The target was the NIF system FeS cluster assembly NifU C-terminal domain-containing protein from Actinomycetes.

Target sequence: MIPLHPQPVPGHPHRLRWLIPAGVLTWTGSPASVPAALAALLADGTLAHVSVEPAAVVTRIGEGHCWRADGARVRTALHKALEDPAGWSPAADADAGRSRDDTALGTAARDLIAGPVGERARSHGGAIELVGVHDGVVTVRLDGACHGCPAAMLTLHHWLERLLRRQCPQLVEVRHAGPDLPRFTTGAVRRTR

Starting minibinder sequence: SSEEQALEDLREVLELNFQQDIEFLFKEVKKGDLSEEERERLRKRIEDLSNNYEKTKSYYSPEFAEKAEQMLIDLAKEFASQ

Backbone model:
């Protein structure tokens, strides 16, 4: 039985991060499909979204639903879905097919986004999210539209690229995901002491 | 407030998850007969549960939080006795 450790996301009461052991799912990003128990909740609108992180699954409760009424159902469905890791398949933009070099890049990118780069993004009223890593290409989503400062977001993108290249010489480039990836970074991930 | 309501809405799922997870860990620890790998995995799970409790304890009812803290203490003692 795979443990689930739910963590509220500060400032995002409709989201819940479910911590899971690393390696249960071997990719990150949006799924193309999930096992039937979880898929049913997406289909009936109980969940608006599901995404995969290296050691977590993030869920967002749908409109007209709340965690008090539906949380137990979500937990049960998620627990059952994680007993069938093969039933989870990545969307085309997911971080599938990781190599050892791509794994190191992903780890470095997540650390920078959880740390100094993410803090800088938030200080500008923006957000930065890791979308995936494939063949040395790190794809991120930058949300700077709320402040109308594209130059600050470009500077942030280049700063992330410089920091990553210093740690991981195998980096090919940092790429911005287009608007057809409608994900909102949680930016608020925090480590326990 | 709406944040207080959102926190209360989360309470039931957080309490249910804690109860089920710690009951599973007690069962696993009490089996004994743990390989070194199984013991290290279990130690990490106990640590992760405790850390997650500290991050989420404000959502619990006071009565459940007191029970949860005692159960964590008891689990650590049982694990150490293995």
């Amino acid at each position: 039985m795979i443990p689930l450790h739910p963590q509220p996301v500060p400032g995002h009461p409709h989201r819940l991060r479910w911590l899971i052991p690393a390696g249960v799912l071997t990719w990150t990003g949006s799924p193309a499909s999930v096992p039937a128990a979880l898929a049913a909740l997406l289909a009936d609108g109980t969940l608006a979204h599901v995404s995969v992180e290296p050691a977590a699954v993030v869920t967002r409760i749908g409109e007209g639903h709340c965690w008090r009424a539906d949380g137990a159902r979500v937990r049960t469905a998620l627990h059952k879905a994680l007993e069938d890791p093969a039933g989870w398949s990545p969307a085309a933009d997911a971080d599938a097919g990781r190599s050892r070099d791509d794994t190191a890049l992903g780890t470095a990118a997540r650390d920078l986004i959880a740390g100094p780069v993410g803090e800088r993004a938030r200080s500008h009223g923006g957000a930065i999210e890791l979308v995936g890593v494939h063949d040395g290409v790190v794809t991120v989503r930058l949300d700077g539209a709320c402040h109308g400062c594209p130059a600050a977001m470009l500077t942030l993108h280049h700063w992330l690229e410089r920091l990553l290249r210093r740690q991981c010489p195998q980096l090919v480039e940092v790429r911005h995901a287009g608007p057809d990836l409608p994900r909102f970074t949680t930016g608020a991930v925090r480590r326990t002491r | 407030s709406s944040e207080e309501q959102a926190l209360e809405d989360l309470r039931e799922v957080l309490e249910l998850n804690f109860q089920q997870d710690i009951e599973f860990l007690f069962k696993e620890v009490k089996k004994g007969d743990l390989s070194e790998e199984e013991r290290e995995r279990l130690r990490k799970r106990i640590e992760d549960l405790s850390n997650n409790y500290e991050k989420t304890k404000s959502y619990y009812s006071p009565e459940f939080a007191e029970k949860a803290e005692q159960m964590l203490i008891d689990l650590a003692k049982e694990f150490a006795s293995q």

All structures and changes in binding described here were predicted computationally, not observed in experiments.

## Candidate 1: N17D

The first swap was N to D at position 17, in the binder's first helix. N17 lay against target P6 and R75, and formed hydrogen bonds with R75 and the backbone of target L4. The likely effect of the swap was weaker predicted binding, so the starting design remained the running best. The candidate could not be placed reliably on the target. Aspartate lacks the donor group of an amide, which the bond to L4 may have required.

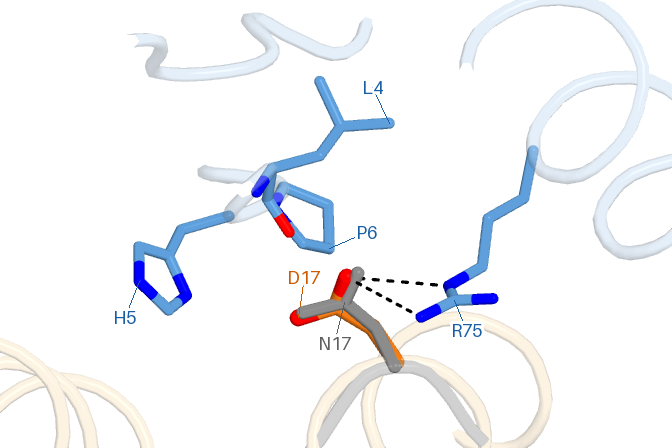
N to D at position 17, with the old side chain in gray, the new one in orange and target L4, H5, P6 and R75 in blue. The close-ups each come from a single predicted structure, whose polar contacts are dashed; only those that persist from model to model count as bonds in the text.

## Candidate 2: V13N

The next swap was V to N at position 13, where the first helix met target W18, G71 and R75. The model suggested that affinity was far higher than before, and this candidate became the running best. N13 touched only target W67, and the binder shifted. Binder L7 reached target P13 and binder T56 reached target P8, while the hydrogen bonds from binder N17 to target L4 and binder Q20 to target R75 disappeared. The gain may have owed more to this repositioning than to asparagine's own contact.

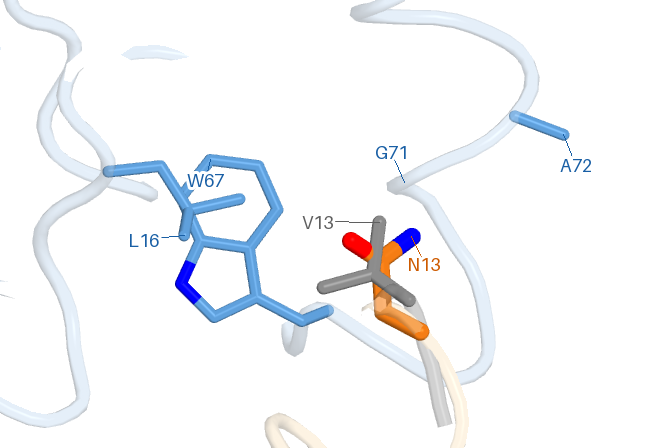
V to N at position 13, with the old binder overlaid on the new pose beside target L16, W67, G71 and A72.

## Candidate 3: L14F

This candidate carried L to F at position 14, whose leucine rested on target P6 and P8. Introduced into the running best, the swap severely impaired predicted binding and was discarded. No dependable bound arrangement emerged. The rigid ring may have been difficult to accommodate against the prolines.

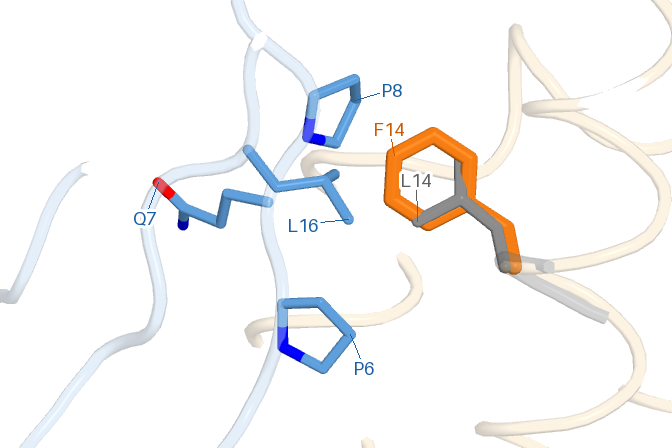
L to F at position 14, overlaid on the earlier pose beside target P6, Q7, P8 and L16.

## Candidate 4: A6L

Early in the first helix, A to L at position 6 enlarged a residue that touched target P13 and H14. The expected effect was much weaker binding, and alanine was retained. Leucine reached no new partners, and binder E12 lost contact with target R68. A methyl group may have been all that fitted comfortably against this target loop.

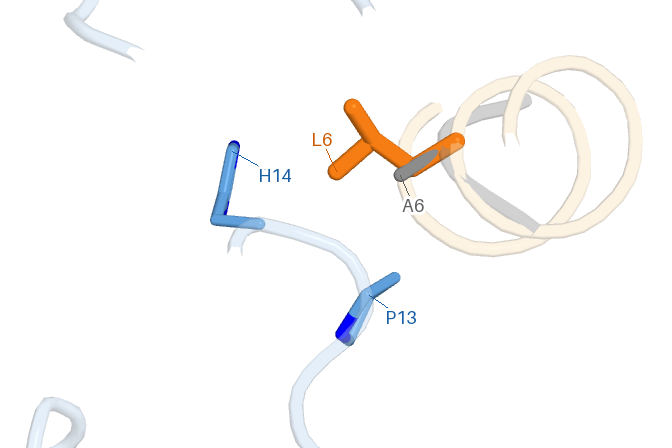
A to L at position 6, beside target P13 and H14.

## Candidate 5: N13L

The swap of N to L at position 13 replaced the amide lying against target W67 with a hydrocarbon side chain. The model suggested that this lowered affinity, so asparagine stayed. Leucine touched target W18, W67 and G71, while binder E3 and D9 gained contacts with target P13 and W67, respectively. This broader interface did not explain the decline, but it implied that hydrophobic contact alone was insufficient here.

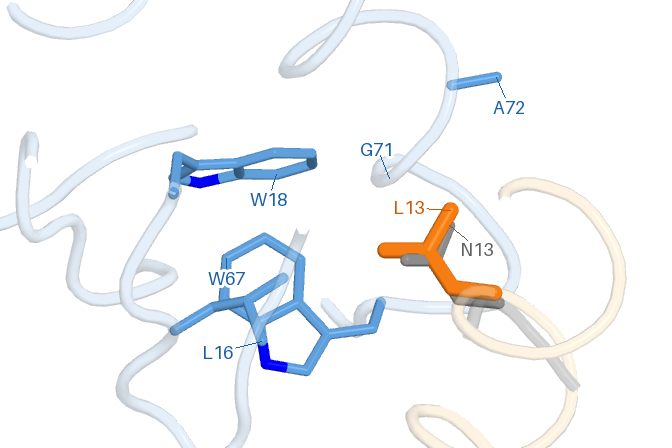
N to L at position 13, with the old binder overlaid on the new pose beside target L16, W18, W67, G71 and A72.

## Candidate 6: N13F

The same asparagine, still against target W67, was next swapped from N to F at position 13. The change boosted computed binding and was carried forward. The binder shifted again, with F13 contacting target L16, W18, W67 and G71, and binder D48 replacing binder L49 against target H5. A broad, flat ring probably matched this tryptophan-lined patch better than the branched shapes of valine and leucine.

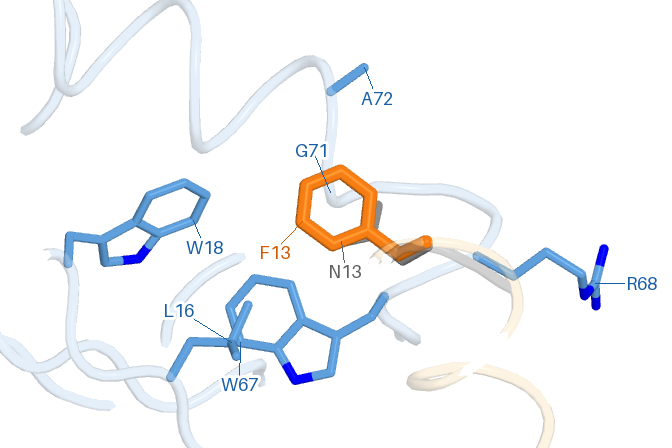
N to F at position 13, with the old binder overlaid on the new pose beside target L16, W18, W67, R68, G71 and A72.

## Candidate 7: F13S

In this candidate, F to S at position 13 put a small polar residue where the ring had met target L16, W18, W67 and G71. The predicted effect was weaker binding, and the running best was unchanged. Serine reached only W67, and binder A6 parted from target H14. Serine was presumably too short to cover the nonpolar surface beneath the ring.

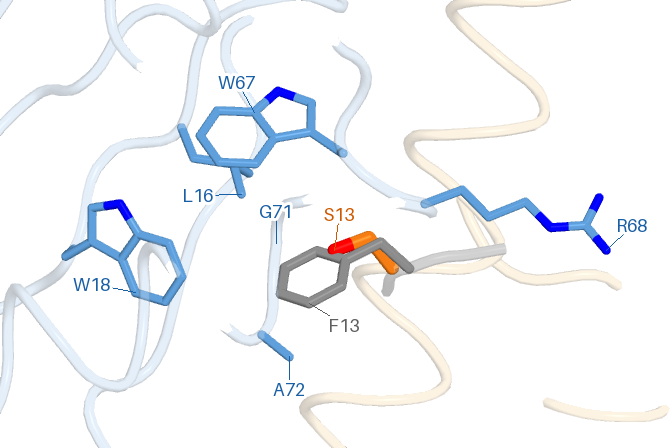
F to S at position 13, near target L16, W18, W67 and G71.

## Candidate 8: L14F

The swap of L to F at position 14 recurred, now alongside binder F13, with the leucine still on target P6 and P8. The model placed affinity below that of the running best, so leucine was kept. This time the candidate had a defined pose, in which F14 touched both prolines and target L16. Binder D48 left target H5, and binder N52 lost its hydrogen bond to the backbone of target P6. Both substitutions at this position were consistent with leucine fitting the prolines better than a bulkier ring.

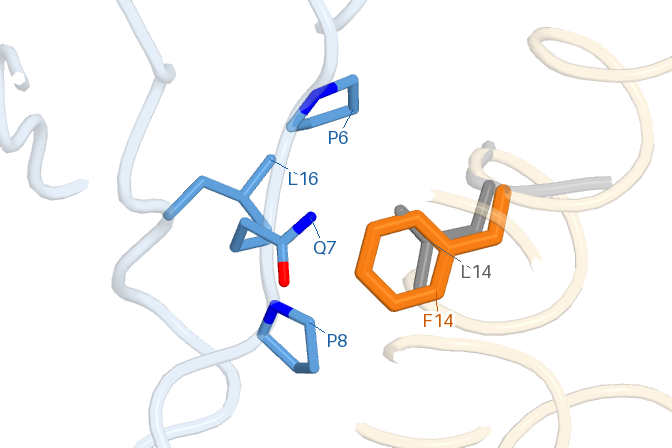
L to F at position 14, beside target P6, Q7, P8 and L16.

## Candidate 9: R43K

In the second helix, R to K at position 43 altered a residue with no persistent target contact. The swap made little difference to predicted binding and was not adopted. Lysine likewise found no regular partner, and it preserved the positive charge, so the interface probably experienced little change.

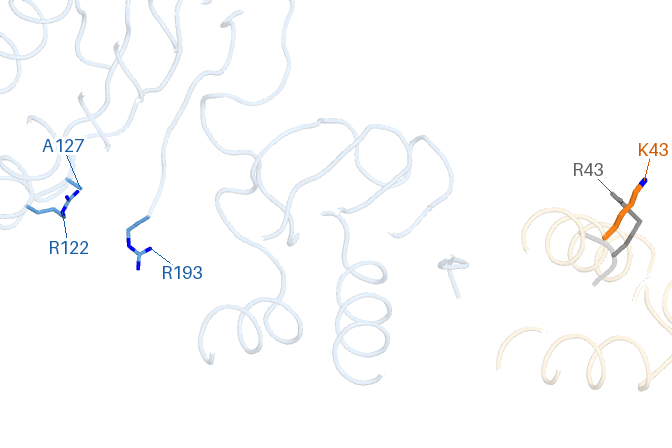
R to K at position 43, shown with target R122, A127 and R193.

## Candidate 10: F13D

The swap of F to D at position 13 introduced a charge where the ring touched target L16, W18, W67 and G71. Binding was expected to become far weaker, and phenylalanine remained. Aspartate contacted only W67, as asparagine and serine had. Its larger penalty plausibly reflected the cost of stripping water from a carboxylate with no positive partner.

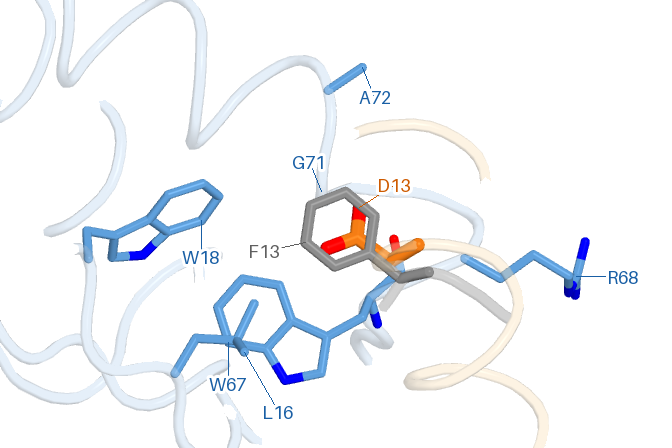
F to D at position 13, near target L16, W18, W67 and G71.

## Candidate 11: N17D

The swap of N to D at position 17 was repeated in the running best, where N17 touched target P6 and hydrogen-bonded to target R75. The model left affinity about where it was, and asparagine was retained. D17 stayed on P6 and formed a salt bridge with R75, but binder D21 lost its own bridge to that arginine, so the changes may have cancelled. Unlike in the starting design, there was also no bond to target L4 to lose, which could explain the milder result.

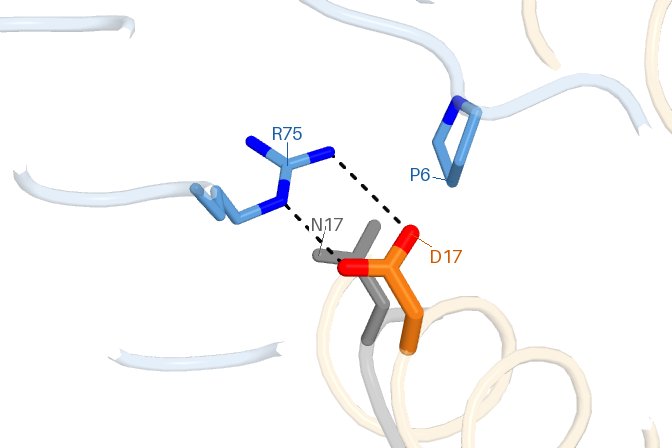
N to D at position 17, beside target P6 and R75.

## Candidate 12: E69K

In the third helix, E to K at position 69 reversed the charge of a residue lacking any stable target partner. The change left computed binding essentially unaltered and was set aside. Lysine made no lasting contact either, and was probably too distant for its charge to matter.

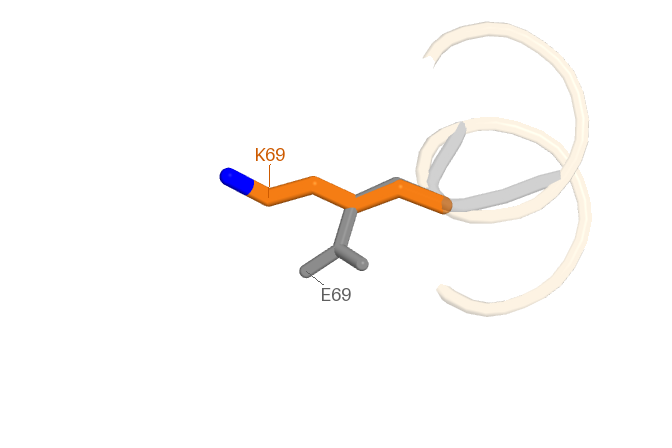
E to K at position 69, with the old binder overlaid on the new pose and no target residue near enough to draw.

## Candidate 13: N51F

This candidate carried N to F at position 51, a second-helix site that did not consistently touch the target. The predicted effect was neither appreciably stronger nor weaker binding, and the running best stood. Although the binder moved, F51 settled against no target residue. An added aromatic ring apparently offered little without a surface to receive it.

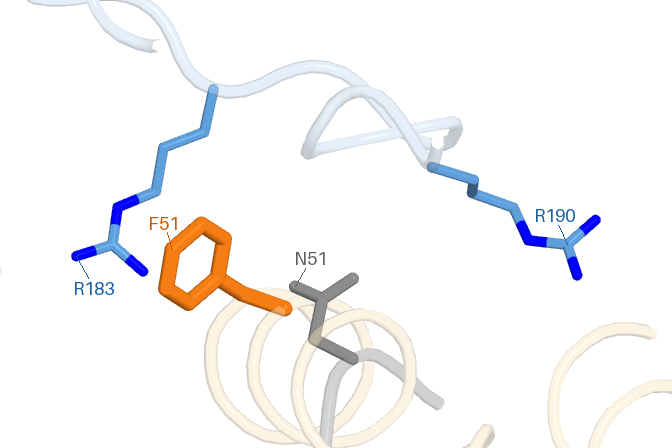
N to F at position 51, shown with target R183 and R190.

## Candidate 14: F79I

Near the end of the third helix, F to I at position 79 removed a ring that had no sustained target contact. Modelled affinity stayed roughly the same, and the swap was not kept. Isoleucine was similarly unengaged, suggesting that this position contributed little to recognition.

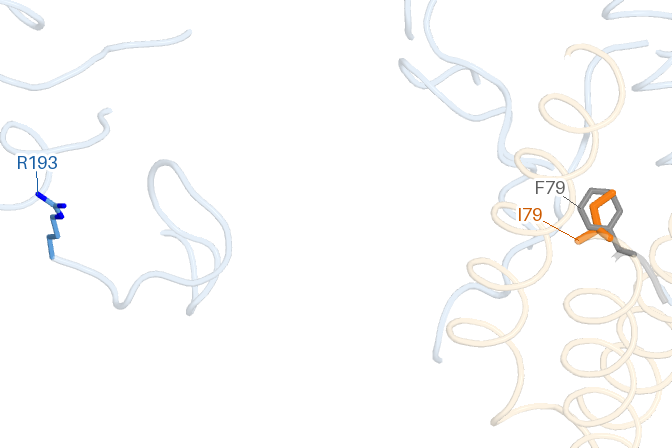
F to I at position 79, shown with target R193.

## Candidate 15: T56D

In the second helix, T to D at position 56 changed a residue that rested on target P8. The swap boosted predicted binding, giving a new running best. In a shifted pose, D56 retained the P8 contact and formed a hydrogen bond with target H5. Binder F13 reached target P6, while binder D48 left H5 and binder N52 lost its bond to the P6 backbone. These secondary changes had also accompanied the decline in candidate 8, so the bond between carboxylate and histidine was the more plausible source of the gain.

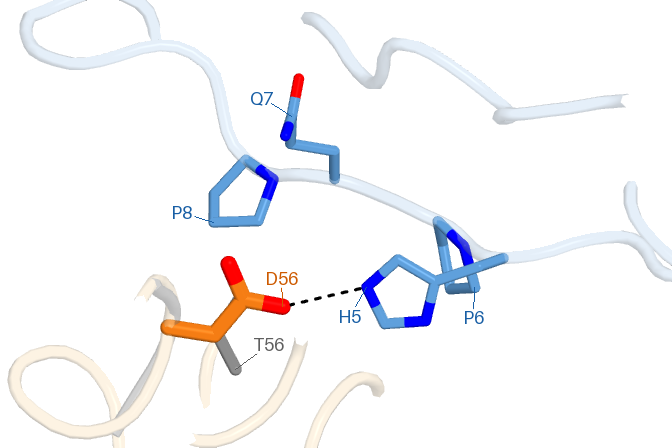
T to D at position 56, with the old binder overlaid on the new pose beside target H5, P6, Q7 and P8.

## The best design and the target's preferences

Candidate 15 was the best overall, with far stronger predicted binding than the starting design. It carried V to F at position 13, reached by way of asparagine, and T to D at position 56.

Final sequence: SSEEQALEDLREFLELNFQQDIEFLFKEVKKGDLSEEERERLRKRIEDLSNNYEKDKSYYSPEFAEKAEQMLIDLAKEFASQ

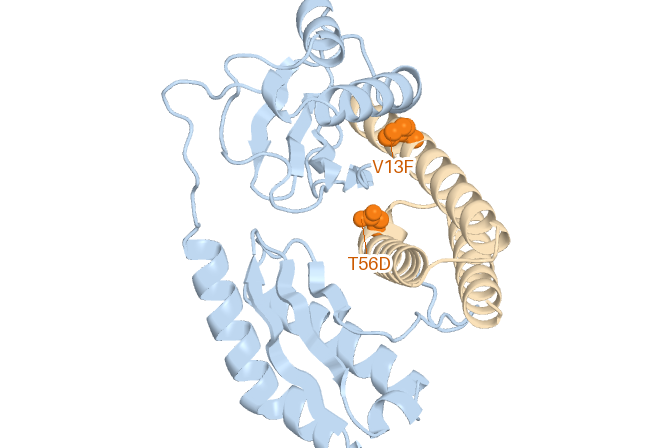
The final complex, with the target in pale blue, the binder in pale orange and the changed side chains, F13 and D56, as orange spheres.

The predictions favored an interface carried by the binder's first helix, with an aromatic ring at position 13 against target L16, W18, W67 and G71. Shape and pose seemed to matter there beyond hydrophobicity, since asparagine outperformed both valine and leucine. Nearby, they favored a small alanine at position 6 against target P13, and leucine at position 14 against target P6 and P8. On the second helix, they preferred aspartate at position 56, within hydrogen-bonding reach of target H5.

Polar contacts flanked this patch. Binder D9 and E12 formed salt bridges with target R68, while binder N17 and D21 engaged target R75. Of these binder residues only N17 was varied, and asparagine was the safer choice across backgrounds. Binder L7, L10, N52 and Y59 supplied further packing, but their preferences were untested.

The predictions disfavored added bulk at positions 6 and 14, and serine or especially a negative charge at position 13. The swaps at positions 43, 51, 69 and 79, outside the stable interface, brought no appreciable predicted benefit.